# Side-chain replacements in a minibinder against HigA

The target is the killer suppression protein HigA, modelled with this sequence: MDITFGTNRLEKLANDYRRCQKEMGQNRAMLYNKRLGDLRNAHTLEDVRHLPGHYHELTGDRKGQWACDLDQPYRLIFVPHQMPIPTDEDGKYIWLEITGVEVIEITDYHGK

The starting design is a 64-residue minibinder: QYYLEAQKRSRDPDLPLEAPEVNRLWDEAFIEYVRRNGGNPFLVDAREAVAWIRRRVRERLAAQ

The target's site includes helical residues such as Tyr17, Met30, Leu31, Lys34 and Arg35, together with a loop running from His50 to His54. The binder faces it with two helices and their neighbouring loops. Everything said here about binding, both structures and outcomes, comes from computation rather than measurement. Each candidate is made from the best design so far and compared with it.

## Ala6→Ile and Arg9→Met

What happens with two hydrophobic replacements in the binder's first helix, Ala6→Ile and Arg9→Met?

Prediction: Binding is expected to stay about the same, and neither is kept. Ile6 reaches target Leu51 and Pro52, whereas alanine had no steady partner, and binder Tyr2 gains contact with target Lys34. Position 9 makes no lasting contact either way. Extra contacts alone need not improve a design.

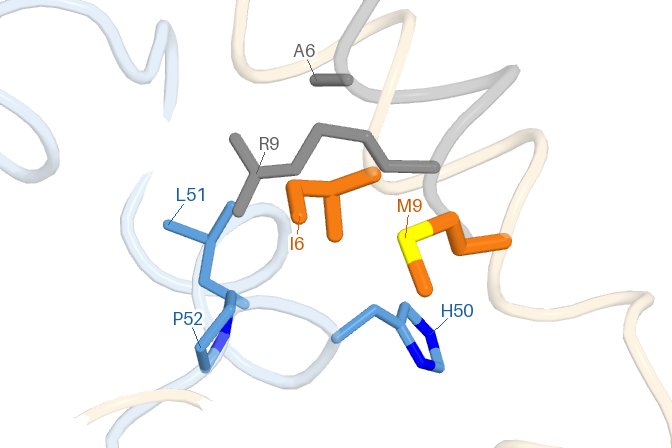
Ala6→Ile and Arg9→Met near target His50, Leu51 and Pro52, with the old binder overlaid on the new pose, old side chains gray, new ones orange and target residues blue. The close-ups each come from a single predicted structure, whose polar contacts are dashed; the text follows the consensus of the predictions, so the two can differ.

## Asn23→Ser

How does Asn23→Ser in the binder's second helix fare?

Prediction: This candidate is a far better predicted binder and becomes the best design so far. Asparagine rested against target Gly53 and hydrogen-bonded to its backbone; serine bonds to the backbones of both Gly53 and His54. The shorter side chain probably fits closer to this loop. Elsewhere, binder Gln7 gains a hydrogen bond to target Lys34, and binder Phe30 meets target Leu31.

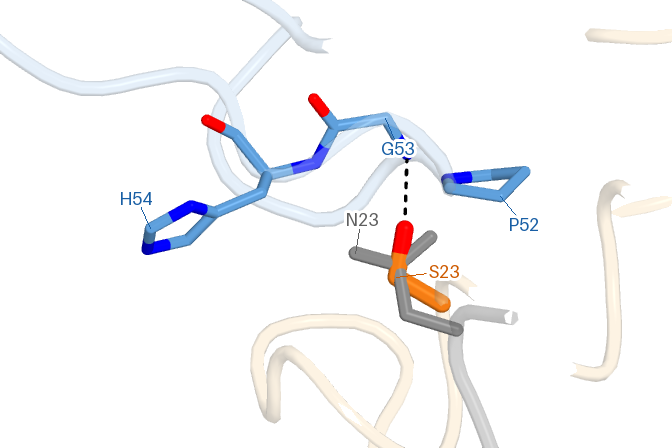
Asn23→Ser beside target Pro52, Gly53 and His54.

## Tyr3→Phe

Does Tyr3→Phe, which removes a hydroxyl from the first helix, matter?

Prediction: Little change in binding is expected, so tyrosine stays. Either ring lies against target Lys34. Binder Leu17 and Trp26 pick up contacts with target Leu51 and Lys34, respectively, without evident benefit.

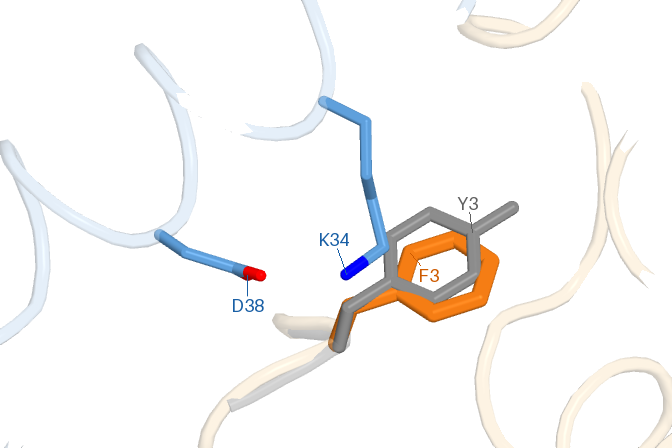
Tyr3→Phe with target Lys34 and Asp38.

## Phe42→Asn

What comes of Phe42→Asn, in the loop after the binder's second helix?

Prediction: It is predicted to strengthen binding and is carried forward. Phenylalanine leaned on target Tyr17 and Asn33, while asparagine hydrogen-bonds to Asn33. Binder Asn40 now meets target Tyr17, and binder Pro41 adds target Met30 and Asn33. Removing the bulky ring may let the whole loop settle against the target.

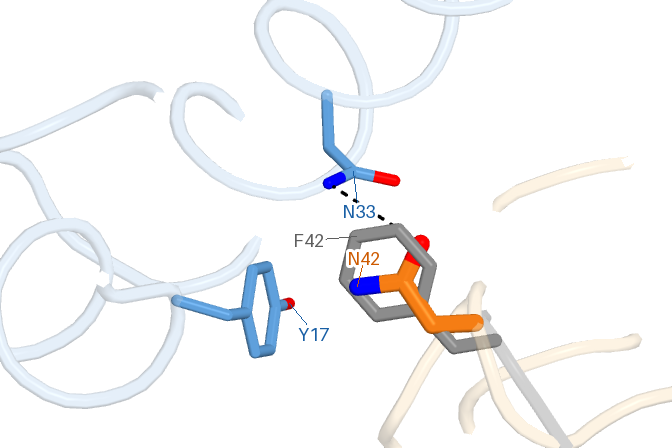
Phe42→Asn next to target Tyr17 and Asn33.

## Glu18→Trp

How does Glu18→Trp affect the loop between the binder's first two helices?

Prediction: The candidate is a comparable predicted binder and is set aside. Glutamate only grazed target Arg49 and His54; tryptophan rests on target His50. This position may be too peripheral for a large ring to add much.

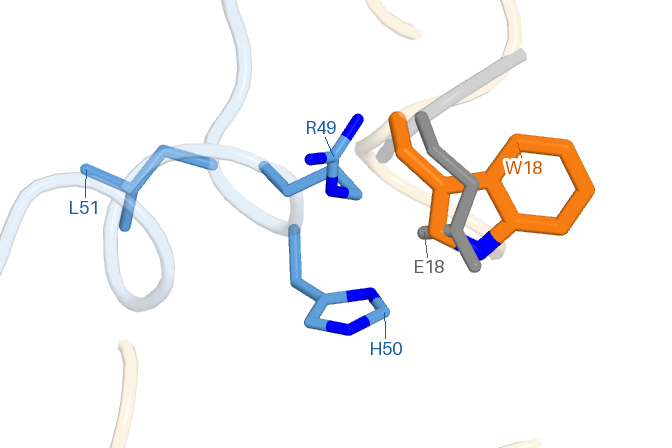
Glu18→Trp near target Arg49, His50 and Leu51.

## Asn40→Tyr

What if Asn40→Tyr puts a ring in the loop following the second helix?

Prediction: The design is predicted to bind far more weakly, so Asn40 remains. Tyrosine contacts target Lys34 instead of Tyr17. Binder Phe30 loses target Met30 and Leu31, and binder Leu4 loses target Ala42. Such widespread losses suggest that the ring shifts the entire binder.

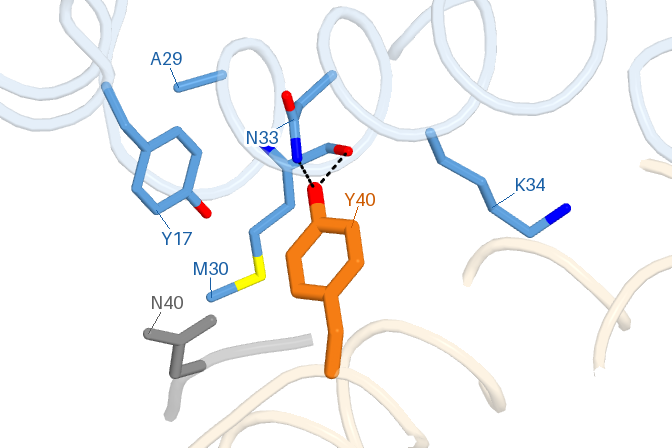
Asn40→Tyr among target Tyr17, Met30, Asn33 and Lys34, with the old binder overlaid on the new pose.

## Asp27→Gln

What follows when Asp27→Gln removes a negative charge from the second helix?

Prediction: This is expected to hurt greatly and is dropped. Aspartate formed a salt bridge with target Arg35 and touched target Leu31. With glutamine, the binder cannot be placed reliably, so its contacts are unknown. The charge pair plausibly anchors the interface in a way a neutral amide cannot.

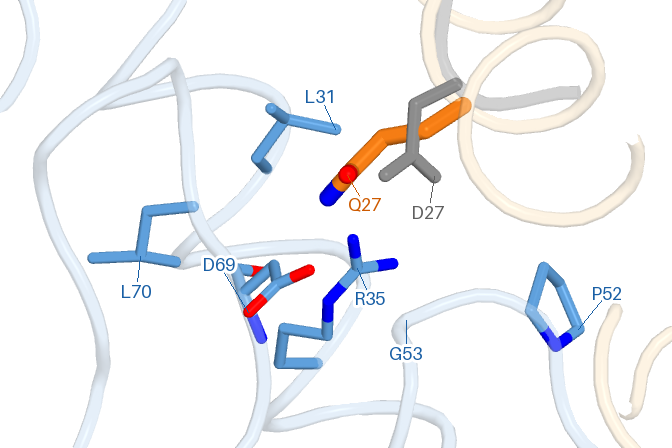
Asp27→Gln, superimposed on the earlier design's pose, near target Leu31, Arg35, Pro52 and Gly53.

## Tyr3→Phe with Asn42 present

How does Tyr3→Phe fare now that the binder carries Asn42?

Prediction: Here it gives a better predicted binder and is kept. Both rings again lie on target Lys34, so the contacts do not explain the gain. A replacement's outcome may depend on the rest of the sequence.

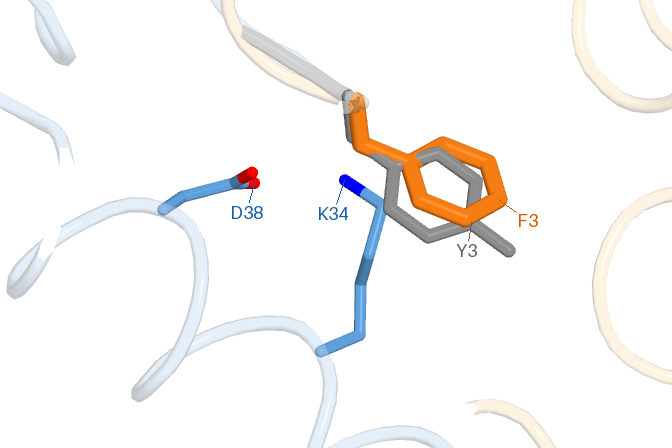
Tyr3→Phe alongside target Lys34 and Asp38.

## Gln7→Arg

What does Gln7→Arg, adding a positive charge to the first helix, do?

Prediction: It is predicted to weaken binding, and Gln7 stays. Glutamine hydrogen-bonded to target Lys34, whereas arginine merely brushes target Leu51. Arginine's side chain cannot accept lysine's hydrogen bond and shares its charge, which may explain the loss.

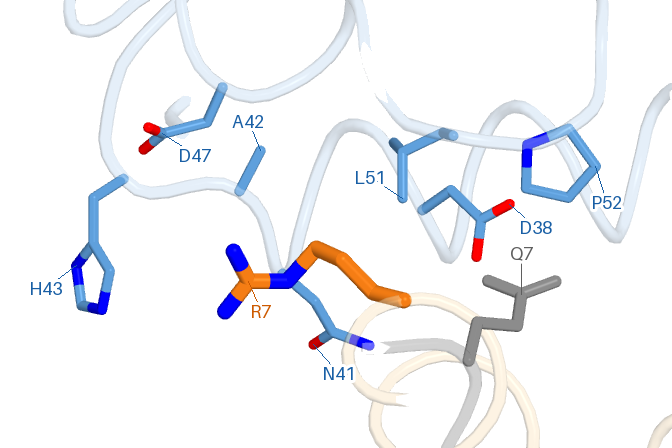
Gln7→Arg with target Asp38, Asp47, Leu51 and Pro52 among the surrounding residues.

## Phe3→Tyr and Phe30→Tyr

What if Phe3→Tyr and Phe30→Tyr add a hydroxyl to a ring on each interface helix?

Prediction: The pair makes a poorer predicted binder and is not adopted. Position 3 keeps target Lys34. Tyr30 retains target Met30 and Lys34 but loses Leu31, while binder Asn40 and Pro41 lose target Tyr17 and Met30, respectively. A hydroxyl may suit the hydrophobic patch around position 30 poorly, though either replacement could contribute.

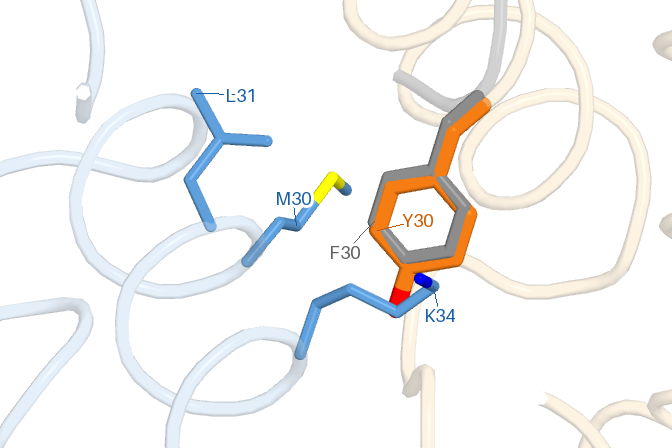
Phe30→Tyr against target Met30, Leu31 and Lys34.

## Leu4→Val and Gln7→Arg

How do Leu4→Val and Gln7→Arg act together in the first helix?

Prediction: They are expected to hurt severely, and both are discarded. Leucine nestled against target Asn41, Ala42 and Leu51, and glutamine bonded to target Lys34; neither successor holds a steady contact. Binder Phe3 and Arg11 also lose target Lys34 and His50, respectively. Since Arg7 alone costs less, valine's shorter reach probably adds to the damage.

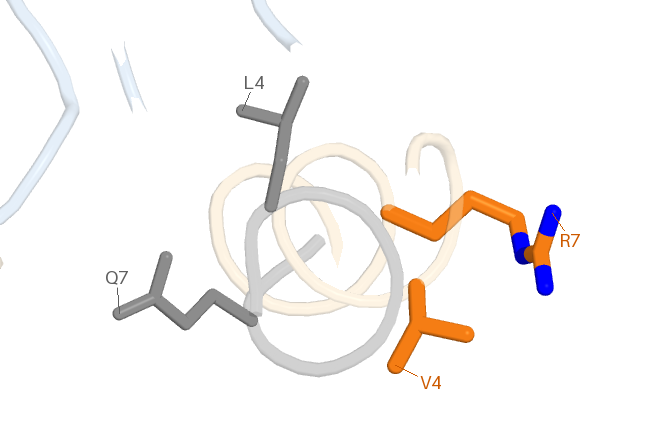
Leu4→Val and Gln7→Arg, with the old binder overlaid on the new pose and no target residue near enough to draw.

## Arg35→Leu

What results from Arg35→Leu, a charged-to-hydrophobic replacement in the binder's second helix?

Prediction: Predicted binding is about level, so arginine remains. Its hydrogen bonds to target Gln26 and Asn27 give way to leucine's packing against target Gln26 and Met30, and binder Gln7 gains target Leu51. One kind of contact apparently offsets the other.

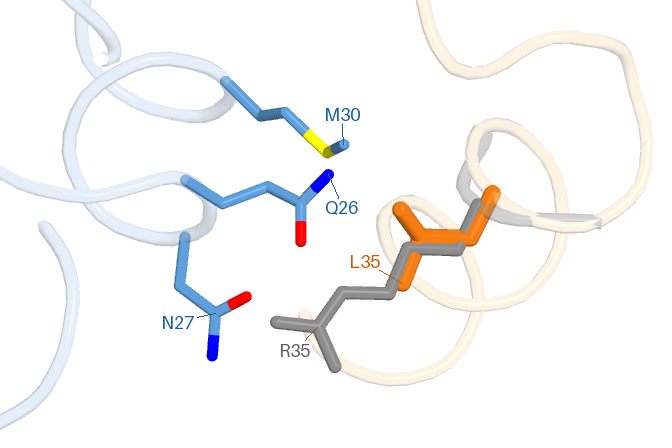
Binder Arg35→Leu beside target Gln26, Asn27 and Met30.

## Tyr2→Ser and Lys8→Arg

What about Tyr2→Ser at the binder's tip, with Lys8→Arg in its first helix?

Prediction: The candidate is predicted to bind more tightly and becomes the best design so far. Ser2 touches target Asn41, where tyrosine had no stable contact. Arg8 preserves lysine's salt bridge with target Asp47, while binder Arg11 loses target His50. Neither replacement can be credited separately.

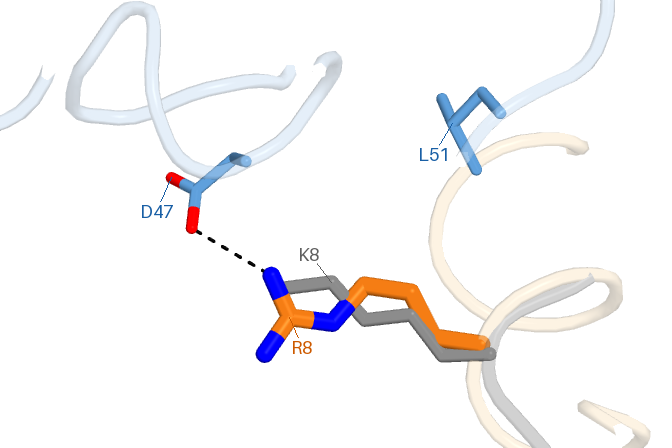
Lys8→Arg near target Asp47 and Leu51.

## Ile31→Gln

How does the second helix respond to the polar replacement Ile31→Gln?

Prediction: A far poorer predicted binder results, so Ile31 stays. Both side chains touch target Asn27, Met30 and Leu31, but burying an amide against methionine and leucine probably costs favourable interactions with water. Binder Glu18 and Pro20 also lose target His50 and His54, respectively.

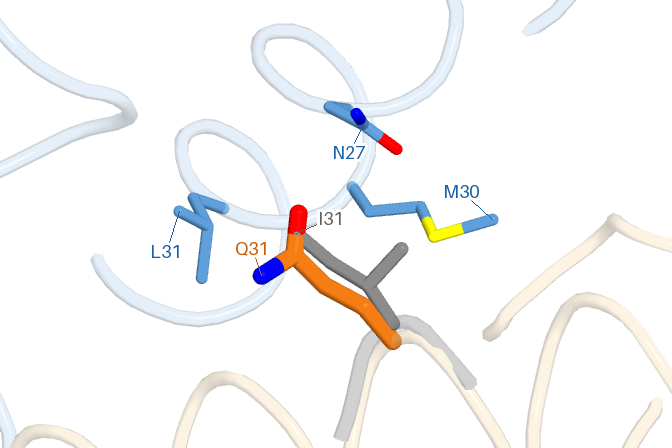
Ile31→Gln among target Asn27, Met30 and Leu31.

## Asn42→Gln

Does lengthening a loop side chain through Asn42→Gln make a difference?

Prediction: It is expected neither to help nor to hurt, and Asn42 is retained. Glutamine rests against target Asn33 without the hydrogen bond. Asparagine's advantage over phenylalanine may therefore owe more to losing the ring than to that bond.

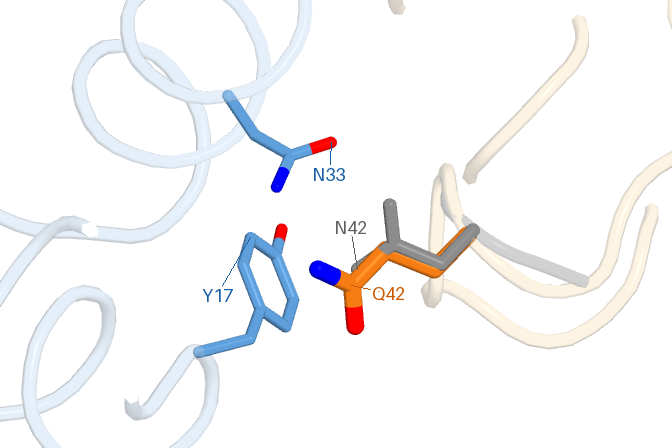
Asn42→Gln beside target Tyr17 and Asn33.

## Pro41→Asn

What happens when Pro41→Asn alters the same binder loop?

Prediction: Binding is predicted to weaken, so proline stays. It sat against target Tyr17, Met30 and Asn33. Asparagine still touches Met30 and hydrogen-bonds to its backbone, as well as to Tyr17 and Asn33. Binder Gln7 gains target Pro52, but binder Asn42 loses its bond to target Asn33. Proline's rigidity and nonpolar surface may outweigh the added bonds.

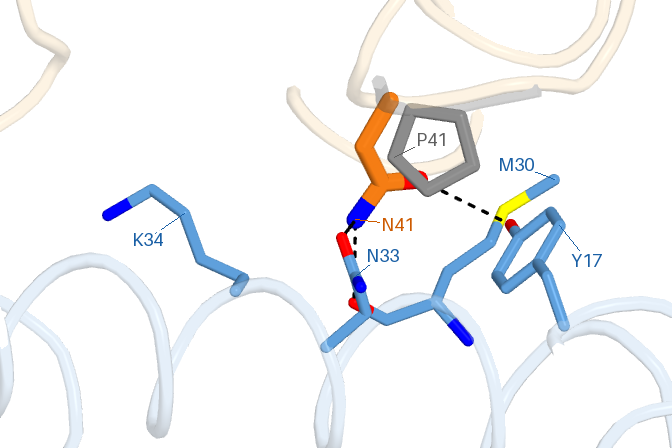
Pro41→Asn with target Tyr17, Met30, Asn33 and Lys34.

## Leu4→Phe

How does a larger hydrophobic group from Leu4→Phe fare in the first helix?

Prediction: The design is predicted to bind about as tightly, and Leu4 remains. Phenylalanine keeps target Asn41, Ala42 and Leu51, adds Asp47, and bonds through its backbone to target Asp38. Binder Gln7 also bonds to Asp38, and binder Arg35 leans on target Gln26. Losing binder Arg8's salt bridge with Asp47 may cancel these gains.

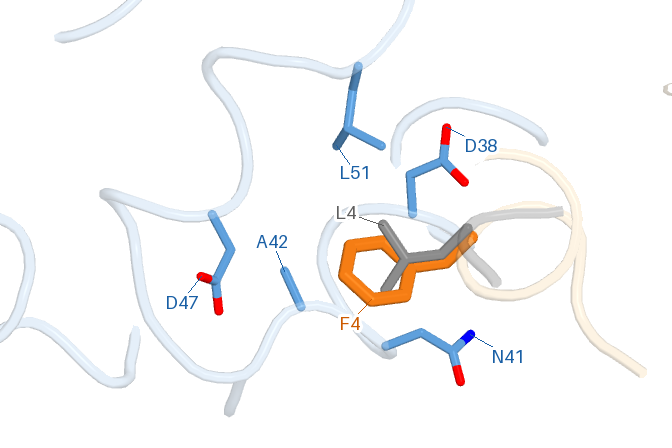
Leu4→Phe among target Asp38, Asn41, Ala42, Asp47 and Leu51.

## Arg8→Asn and Asn42→His

What is the joint effect of Arg8→Asn in the first helix and Asn42→His in the loop?

Prediction: Together they are expected to hurt, and neither is kept. Asn8 gives up the salt bridge with target Asp47 and only skims target Leu51. His42 keeps the bond to target Asn33 and adds Tyr17, but binder Asn40 and Pro41 lose target Tyr17 and Met30, respectively. Other contacts shift too. The lost charge pair, the ring, or both could be responsible.

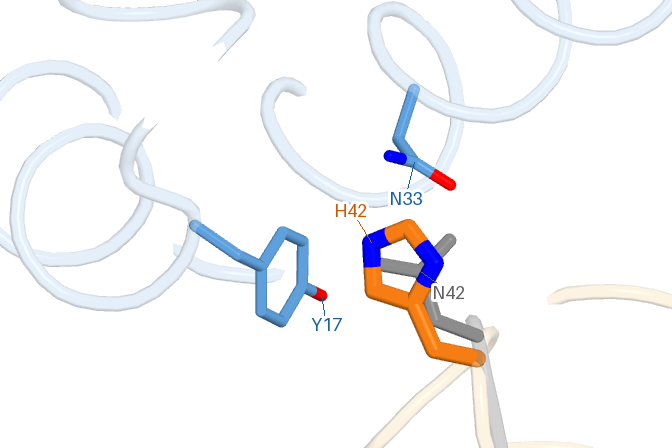
Asn42→His next to target Tyr17 and Asn33.

## What does this target want from a binder?

The best design overall carries Tyr2→Ser, Tyr3→Phe, Lys8→Arg, Asn23→Ser and Phe42→Asn. It is a far better predicted binder than the start, with a confidently modelled interface.

Its sequence is: QSFLEAQRRSRDPDLPLEAPEVSRLWDEAFIEYVRRNGGNPNLVDAREAVAWIRRRVRERLAAQ

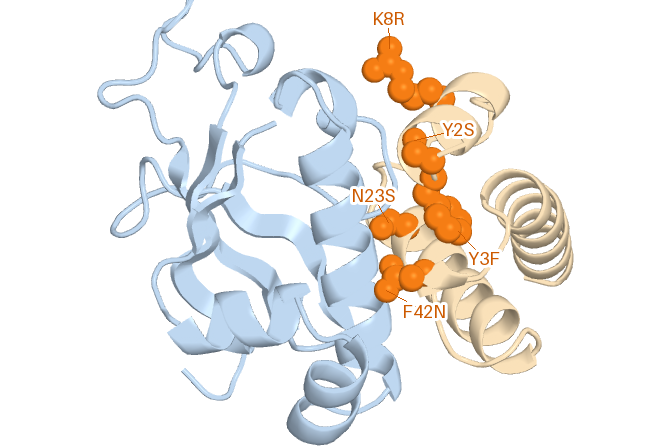
The final complex, with the target pale blue, the binder pale orange and side chains that differ from the start as orange spheres.

On the binder's second helix, the predictions favor hydrophobic Phe30 and Ile31 against target Met30 and Leu31, acidic Asp27 opposite target Arg35, and small Ser23 bonding to the target backbone at Gly53. Binder position 35 accepts arginine or leucine.

On the first helix, they favor leucine or phenylalanine at position 4, and Phe3 and Gln7 beside target Lys34. The best design also pairs Arg8 with target Asp47. The binder's later loop does best with Asn40, Pro41 and an amide at position 42, near target Tyr17 and Asn33.

The predictions argue against glutamine at binder positions 27 or 31, tyrosine at 40, arginine at 7 and asparagine at 41. Valine at 4, asparagine at 8, tyrosine at 30 and histidine at 42 are also suspect, although each appears only alongside another replacement.